Tuning a nanobody against an AcrR family regulator

The target is an AcrR family transcriptional regulator from Actinomycetes: MSSADRRKNAMTATKPTMPSRRPNRAGLEARQRIMEAAVRLFAENGYHGTGIEMVSGETGIGRGALYHHIGSKENLLFEICHHRMSDLLERSRRIVATDAGAEVRFRELMRATVRNLAENTSEWVVTFQEFKALTGRRKTVIQEAREQYEEIVDRLLREGAETGEFARLDPLVTKAVLGLYNYSYAWLRPDGERTPEEVADLFTDALLAGISSGSVPPSSAK

The starting nanobody, numbered sequentially rather than by an antibody scheme: EVQLVESGGGLVQAGGSLRLSCAASGFDLGIYLVTWYRQAPGKEREWVAAIVSGGLTAYADSVKGRFTISRDNSKNTVYLQMNSLKPEDTAVYYCNVEALLLVGPSGEYWGQGTQVTVSS

A model of the two together, with the target as the first chain:
């Protein structure tokens, strides 16, 4: 593509096609340092409370070079949220695709979710608390990712209800269930007294006891 | 050399369908944020659909339920399936590719645009 065609209308049609610079090893390492610093700073100070100069200071990368890597502070926030959601969704899809029964798949999914939350606490603080600072298409991508995860869990609960492994849950209860597991990002440590998997299992045991006993009569099923 | 080629535009009756394609050479679209934008005469350019690595998608409210963005990694191509087209969908449609911080070449790339005209 010619650069002339791309410059005909700078704000409304196209930007010039620029030669892409594939990051070498040093460039990838710099981008990793930027990501790590941003996660800490956004988690500690909030998105709006973190200036680019703070990231520059923490990383030792000048502001011009920093913007070359990230494009914008909003894009940096998007990358953090997208990385966390994409990893969670990819792992979740693999677990629910196995041939195991619905309860087994649900337990494995919740174990993996709580492990992910515990191992990536600062990223999840940013993703859960600062995501709403995103705008436009970036915000919508992250919203849809969260809804896709919720649908994975909801579908699994519905499958277990169809097989008789679970009671049928009102979809609103599914949101409360997800809140139970996801809030663990706020307090769970991977090196604590209980492993993330043990915490997930305790929650699952409590949940399944609550939805399998006495509450299954036709008047509570839906 | 990095290139984006849009295709699939044309003239269609209201209620009809079109499929736009955005094919890349020189890099892997599957690791980028790919956005379809559109611009009608005299209007500001607006995003309509986005897809990012992992298959995450997003749609503007004006097209949700009618448009579907998808990717075929074997062809390194992103598609926009546009159904139930309305005259207000008439615009030049642009493919935009934006590098993700850790995985791709830096920068932003635009295709040349493809005209979609929906007659009433």
């Amino acid at each position: 593509m010619s650069s002339a065609d791309r410059r005909k209308n700078a704000m409304t049609a196209t930007k010039p096609t620029m030669p892409s610079r594939r990051p070498n090893r040093a460039g990838l390492e710099a981008r990793q340092r930027i990501m790590e610093a941003a996660v800490r700073l956004f988690a500690e100070n909030g998105y709006h409370g973190t200036g680019i100069e703070m990231v520059s200071g923490e990383t030792g990368i000048g502001r011009g070079a920093l913007y070359h890597h990230i494009g914008s502070k909003e894009n940096l926030l998007f990358e953090i949220c997208h990385h966390r959601m994409s990893d969670l969704l990819e792992r979740s899809r693999r677990i629910v695709a196995t041939d195991a029964g619905a309860e087994v798949r649900f337990r494995e999914l919740m174990r993996a979710t709580v492990r992910n939350l515990a191992e990536n606490t600062s990223e999840w603080v940013v993703t859960f608390q600062e995501f709403k600072a995103l705008t436009g298409r970036r915000k919508t991508v992250i919203q849809e990712a969260r809804e896709q995860y919720e649908e994975i869990v909801d579908r699994l609960l519905r499958e277990g209800a169809e097989t008789g492994e679970f009671a049928r849950l009102d979809p609103l209860v599914t949101k409360a269930v997800l809140g139970l597991y996801n809030y663990s990002y706020a307090w769970l440590r991977p090196d604590g007294e209980r492993t993330p998997e043990e915490v997930a299992d305790l929650f699952t045991d409590a949940l399944l006891a609550g939805i399998s006993s006495g509450s299954v009569p036709p008047s509570s099923a839906k | 050399e990095v290139q984006l080629v849009e295709s699939g535009g044309g003239l269609v009756q209201a209620g009809g369908s079109l499929r736009l394609s955005c094919a890349a050479s020189g890099f892997d679209l599957g690791i980028y944020l790919v956005t379809w934008y559109r611009q009608a005469p005299g209007k500001e350019r607006e995003w309509v659909a986005a897809i990012v690595s992992g298959g995450l998608t997003a749609y503007a409210d004006s097209v949700k339920g009618r448009f579907t963005i998808s990717r075929d990694n074997s062809k390194n191509t992103v598609y926009l399936q546009m159904n139930s087209l309305k005259p207000e969908d008439t615009a030049v449609y642009y493919c935009n590719v934006e590098a993700l911080l850790l995985v791709g070449p830096s920068g932003e790339y635009w295709g040349q645009g493809t005209q979609v005209t929906v007659s009433s």

Every structure and binding outcome here comes from prediction, not measurement.

Step 1 is L33R+S106N. The binder's L33, in CDR1, rests against target F78, while S106 in CDR3 grazes target H68. The predicted verdict: strongly destabilizing for binding. The variant cannot be placed reliably on the target, so the starting design remains the baseline, our best so far. A charge beside the F78 ring may be unwelcome, but either mutation could be responsible.

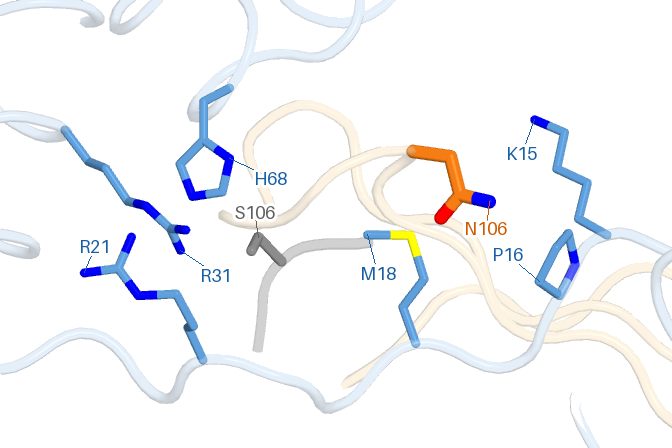
S106N overlaid on the baseline pose near target R31 and H68, with the old side chain gray, the new one orange and target residues blue. These views use one predicted model apiece and draw its polar contacts as dashes; the discussion ignores those that don't recur across predictions.

Step 2 is T57R+E108Y. T57 in CDR2 brushes target E144, and E108 in CDR3 has no consistent partner. After these mutations, the binder is predicted to bind about as before, and the baseline stays. The pose shifts, but R57 still only brushes E144, and Y108 just reaches target K15. Putting opposite charges near each other does not guarantee a salt bridge.

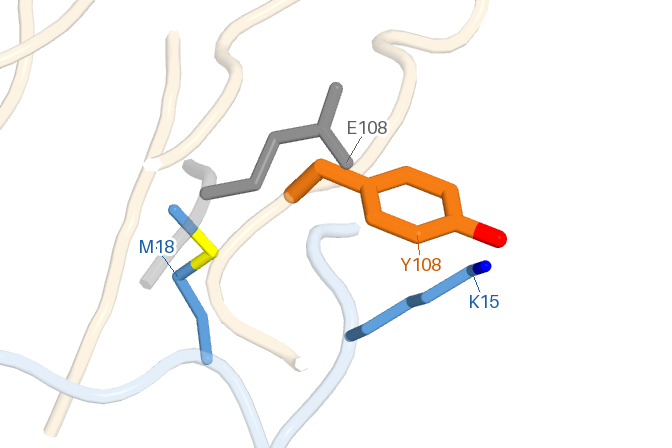
E108Y with target K15 and M18.

Step 3 is F27W+A50S+L102G. F27 in CDR1 makes no lasting contact, A50 in CDR2 grazes target V141, and L102 in CDR3 leans on target M35. The trio is a large predicted loss for binding and is dropped. No dependable pose emerges. Glycine removes a hydrophobic side chain and may loosen CDR3, though its share of the loss is unknown.

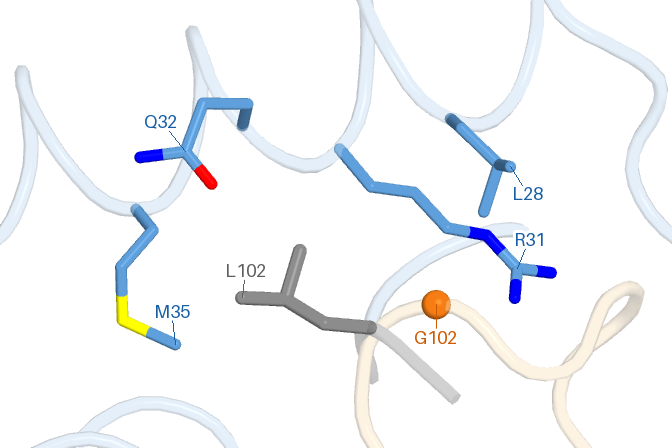
L102G overlaid on the baseline pose, with target L28, R31, Q32 and M35.

Step 4 is L100W+L101Y+S106D, all in CDR3. L100 lies against target E79, and S106 skims target H68. L101 nestles among target R31, H69, I70 and E79, with backbone hydrogen bonds to R31 and E79. Placed in the baseline, these mutations shift predicted binding sharply for the worse and are discarded. There is no trustworthy pose to inspect, but two aromatic rings may crowd a space that accommodates leucines.

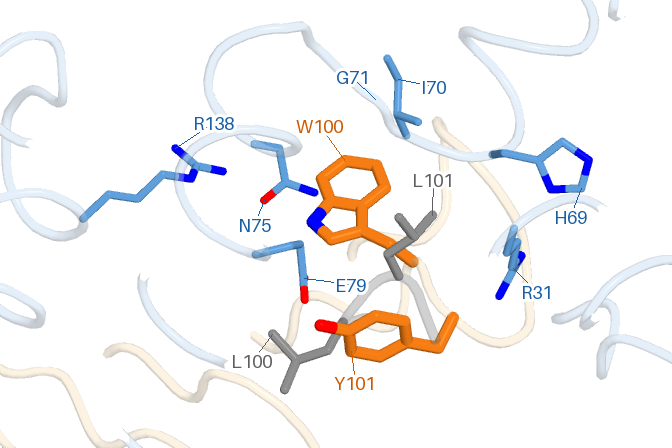
L100W+L101Y overlaid on the baseline pose, with target R31, H69, I70 and E79.

Step 5, L100I+L101M, replaces the same leucines, one on target E79 and the other reaching target R31 and I70. The model says this weakens the interface, so the baseline holds. The binder's placement is again uncertain. Both replacements are hydrophobic, which suggests that side-chain shape also matters in this stretch.

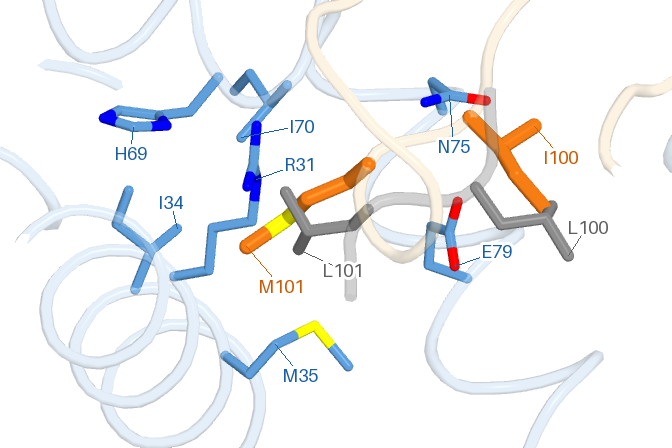
L100I+L101M with target R31, M35, I70 and E79.

Step 6 is G54A+A99T+L101I. G54 in CDR2 makes a backbone hydrogen bond to target R93, A99 in CDR3 grazes target N75 and E79, and L101 sits among target R31, H69, I70 and E79. Should these be adopted, the target is expected to be held much more tightly, and this becomes the baseline.

In a shifted pose, A54 keeps its bond and adds contact with target S86, while T99 stays peripheral. I101 keeps its backbone bonds and trades target H69 for M35 and L76. The binder's L102 gains target Q32, and its S106 bonds backbone to backbone with target H68 and H69. Isoleucine's branching may suit the hydrophobic pocket better, but the credit belongs to the three mutations together.

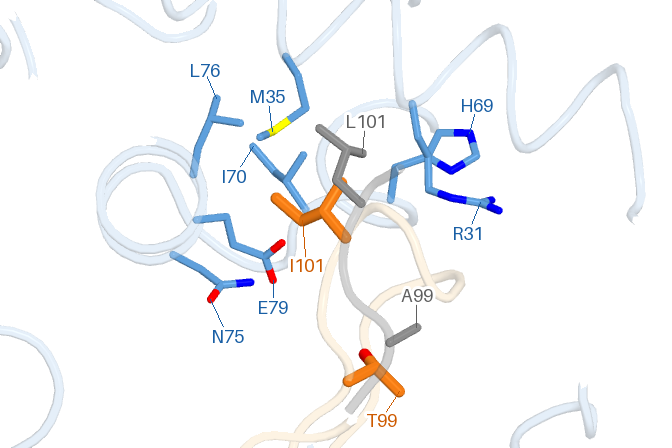
A99T+L101I with target R31, M35, I70, N75, L76 and E79.

Step 7 is F27P+G104R. F27 has no regular partner, and G104 in CDR3 now lightly touches target R31 and H69. The computed verdict: strongly destabilizing, so neither is kept. P27 stays unengaged and R104 makes only glancing contacts. The binder moves, bringing its V52 onto target F78 but losing its bonds to target R93 and H68 and its contact with Q32. Either mutation may distort its loop, since proline restricts the backbone and glycine frees it.

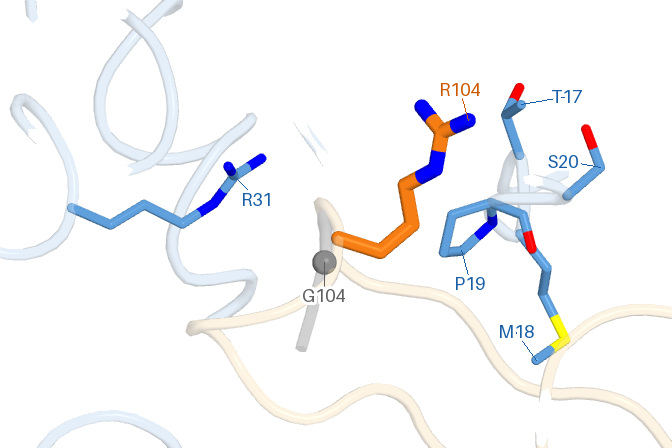
G104R with target T17, M18, P19 and R31.

Step 8 is L29V+S106A. L29 in CDR1 has no stable contact, whereas S106 rests on target I70 and pairs with the backbone of H68 and H69. After this pair, the binder is predicted to bind tighter, giving a new baseline. A106 preserves those interactions, so they do not need the serine hydroxyl. V29 remains unengaged, and the binder's L102 loses target M35. The contacts do not explain the gain.

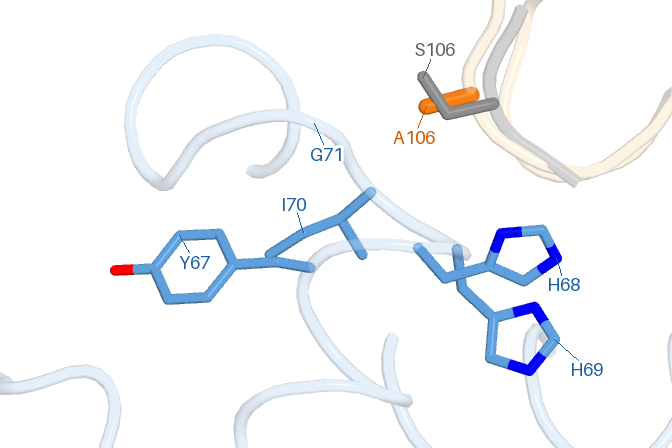
S106A with target H68, H69 and I70.

Step 9 is Y32E+L102F. The binder's Y32, in CDR1, lacks a steady partner, and L102 lies against target Q32. This is a predicted loss for binding, and the baseline stands. E32 finds no partner either, while F102 meets target M35 and H83 in a shifted pose, and the binder's Y109 leaves target P16. The ring may fit only by displacing the loop, though the new charge could also contribute.

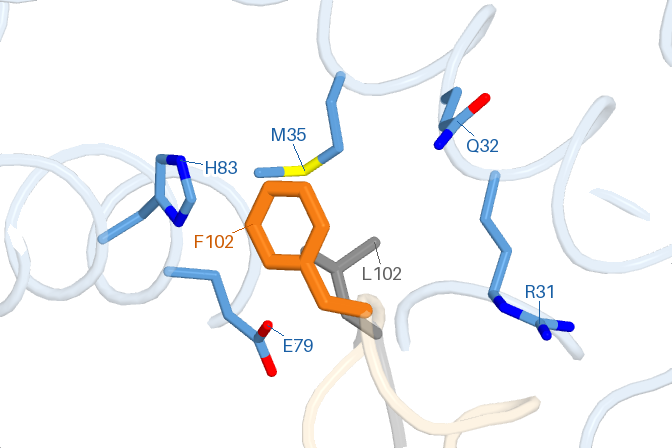
L102F with target Q32, M35 and H83.

Step 10 is Y32I+P105T. Y32 has no lasting contact, and P105 in CDR3 sits against target H68. Introduced into the baseline, the pair shifts modelled binding very unfavorably and is set aside. No reliable pose results. Proline's rigidity may help align the neighboring backbone with target H68 and H69.

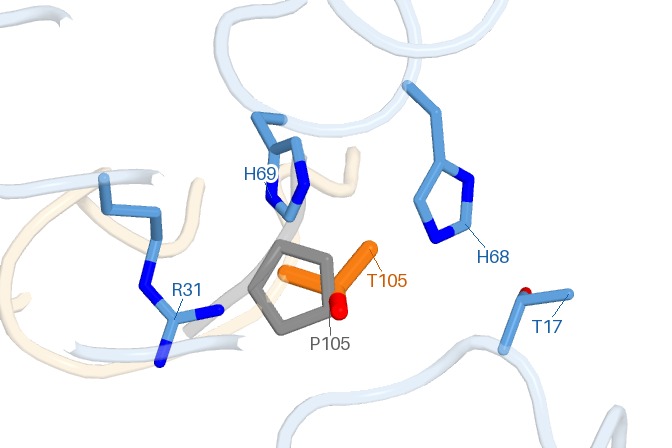
P105T with target T17, R31, H68 and H69.

Step 11 is G26D+L33N, both in CDR1. G26 makes no consistent contact, and L33 at this stage only skims target F78 and R137. The model says the interface weakens greatly, so both are dropped. D26 is unengaged and N33 grazes F78. As the pose shifts, the binder gains contacts with target V141, T17 and M18, but its T35 loses a hydrogen bond to target R137. Together with step 1, this hints that position 33 prefers a nonpolar residue.

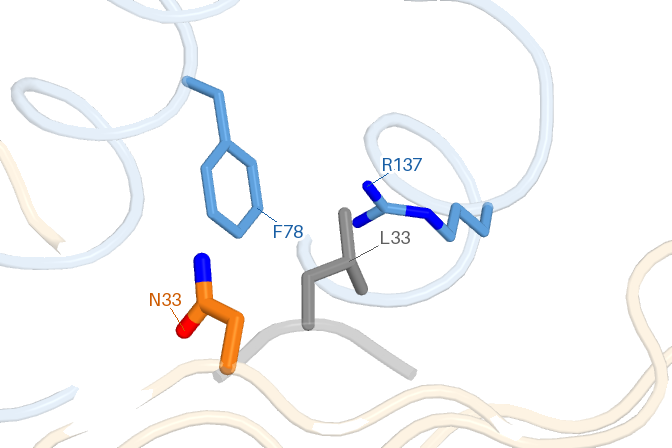
L33N with target F78 and R137.

Step 12 is L56H+P105K. L56 in CDR2 covers the target's hydrophobic L89, V141 and A145, and P105 rests on target H68. Should these be adopted, the target is expected to be held far more weakly, so the baseline stays. The model settles on no clear pose. A polar ring may suit that greasy patch poorly, and the proline is again missing.

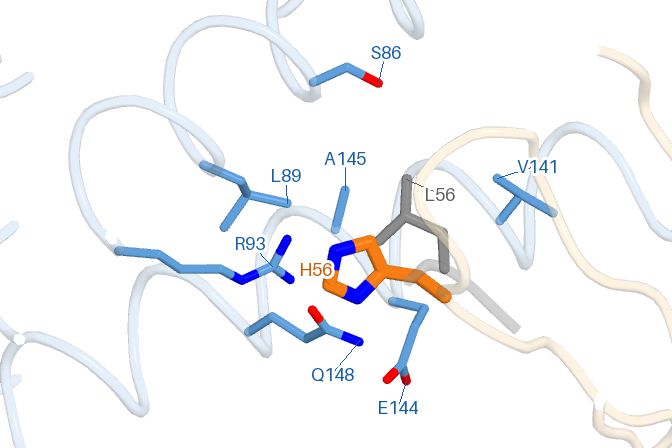
L56H overlaid on the baseline pose, with target L89, V141 and A145.

Step 13 is I101Y+V103P, in CDR3. I101 fills the pocket lined by target R31, M35, I70, L76 and E79, while V103 brushes R31. The predicted verdict: strongly destabilizing, and the pair is rejected. The binding geometry is uncertain. As in step 4, tyrosine may be too bulky for the pocket, although the added proline could also bend the loop.

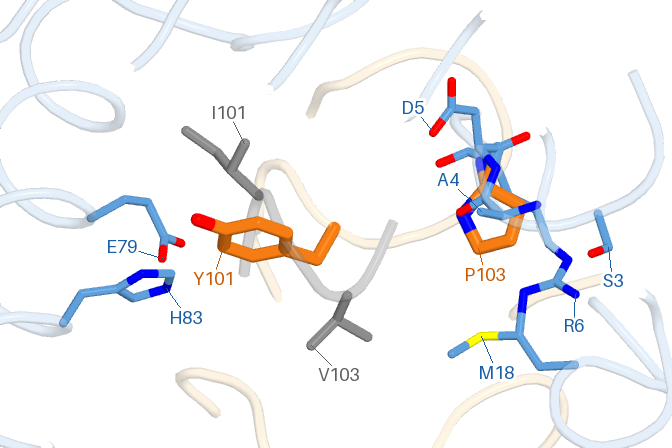
I101Y+V103P with target M18, E79 and H83.

Step 14 is L56Y+I101T. L56 contacts target L89, V141 and A145, and I101 occupies the pocket around target M35, I70 and L76. After these mutations, the binder is predicted to bind much more loosely, leaving the baseline unchanged. No convincing pose is found. Both hydrophobic anchors may suffer at once, one becoming too large and the other too small and polar.

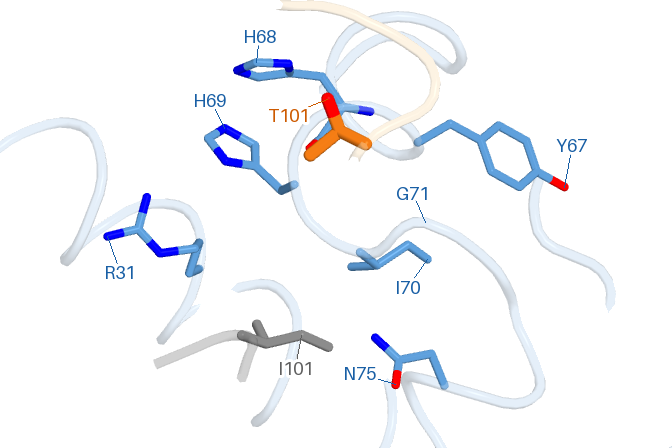
I101T overlaid on the baseline pose, with target R31, H69, I70 and N75.

Step 15 is A54T+L100R. A54 lies against target S86 and E90 with its backbone bond to R93, and L100 rests on target E79. The pair is a large computed loss for binding and is not kept. Yet R100 forms a salt bridge with E79, both new residues hydrogen-bond to target H82, and other contacts appear. The pose shifts, however: the binder's S53 loses its bond to target H82, L56 leaves target L89, and I101 loses its backbone bond to target E79. The new interactions apparently displace more valuable ones.

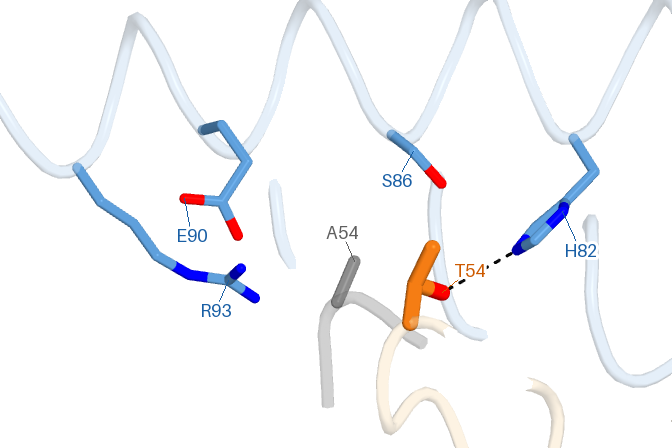
A54T with target H82, S86, E90 and R93.

Step 16 is V52A+E98S. V52 in CDR2 presses on target H82, and E98 in CDR3 forms salt bridges with target R137 and R138. Placed in the baseline, the pair shifts predicted binding steeply downward and is discarded. A52 still contacts H82, but S98 offers only a hydrogen bond to R137. Elsewhere the binder gains target M18 and loses Q32. The missing charge pairing is the likeliest cause, though it is not tested alone.

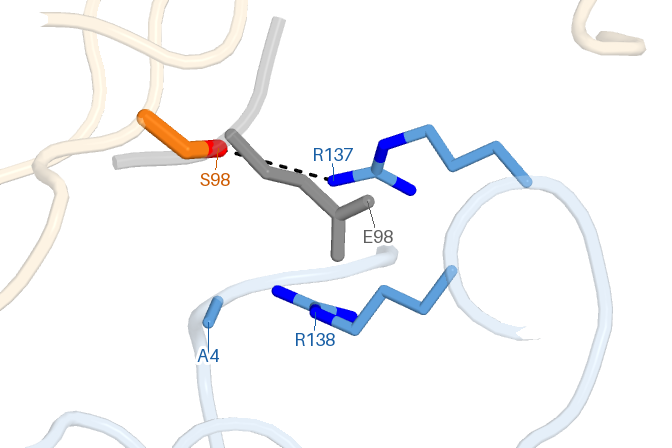
E98S with target R137 and R138.

Step 17 is L56M+A58G, both in CDR2. L56 sits on target L89, V141 and A145, and A58 on target T140 and V141. The model says this strengthens the interface, and both are kept. M56 retains leucine's partners and adds target H82, M85 and S86, while G58 only skims the surface. The binder's L33 settles on target F78, S53 bonds to target S86, and L102 meets target R31, though T35 loses its bond to target R137. Flexible methionine probably fills the patch more fully, perhaps helped by the room glycine leaves.

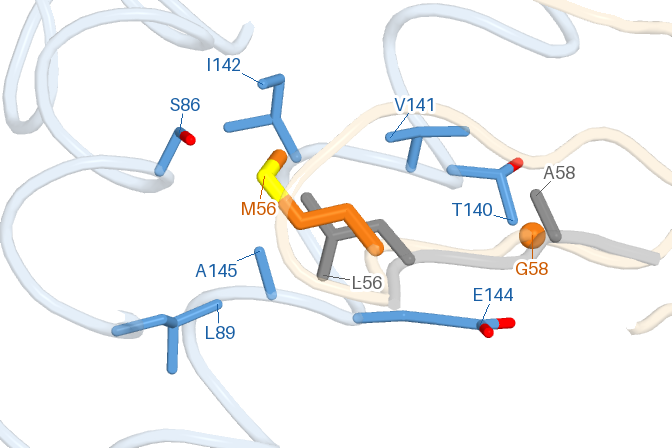
L56M+A58G with target S86, L89, T140, V141 and A145.

The best design overall carries L29V+G54A+L56M+A58G+A99T+L101I+S106A. It has a confidently modelled interface and is predicted to bind far better than the start.

Its sequence is: EVQLVESGGGLVQAGGSLRLSCAASGFDVGIYLVTWYRQAPGKEREWVAAIVSAGMTGYADSVKGRFTISRDNSKNTVYLQMNSLKPEDTAVYYCNVETLILVGPAGEYWGQGTQVTVSS

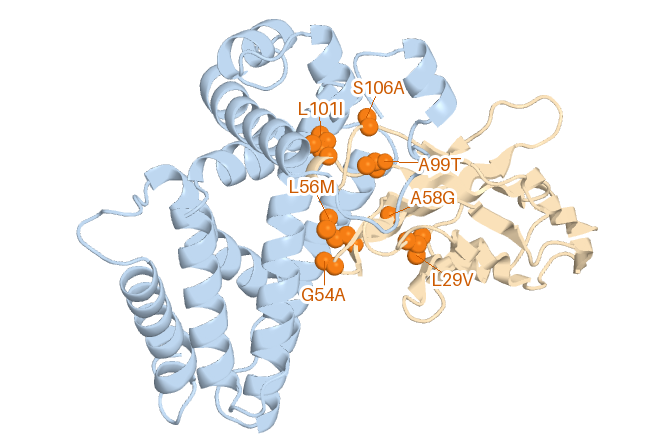
The whole final complex, with the target pale blue, the binder pale orange and side chains that differ from the start as orange spheres.

Against this target, the predictions favor two hydrophobic, non-aromatic anchors on the binder: isoleucine at 101, among target M35, I70 and L76, and methionine at 56, across target M85, L89, V141 and A145. Leucines at 33, 100 and 102 support them. Alanine suits 54 and 106, where the backbone does the hydrogen bonding, and proline suits 105, against target H68. An acidic residue at 98 pairs with target R137 and R138. The binder's framework contributes too, with Y37 and W47 on target R137 and K64 paired with target E144.

The predictions disfavor variants with aromatic or polar residues at either anchor, polar residues at 33, replacements for L100, L102 or P105, or no negative charge at 98. Since the mutations always come in groups, each preference is an inference. Above all, the predictions favor keeping the anchors seated and the backbone bonds intact over adding a salt bridge or hydrogen bond that disturbs them.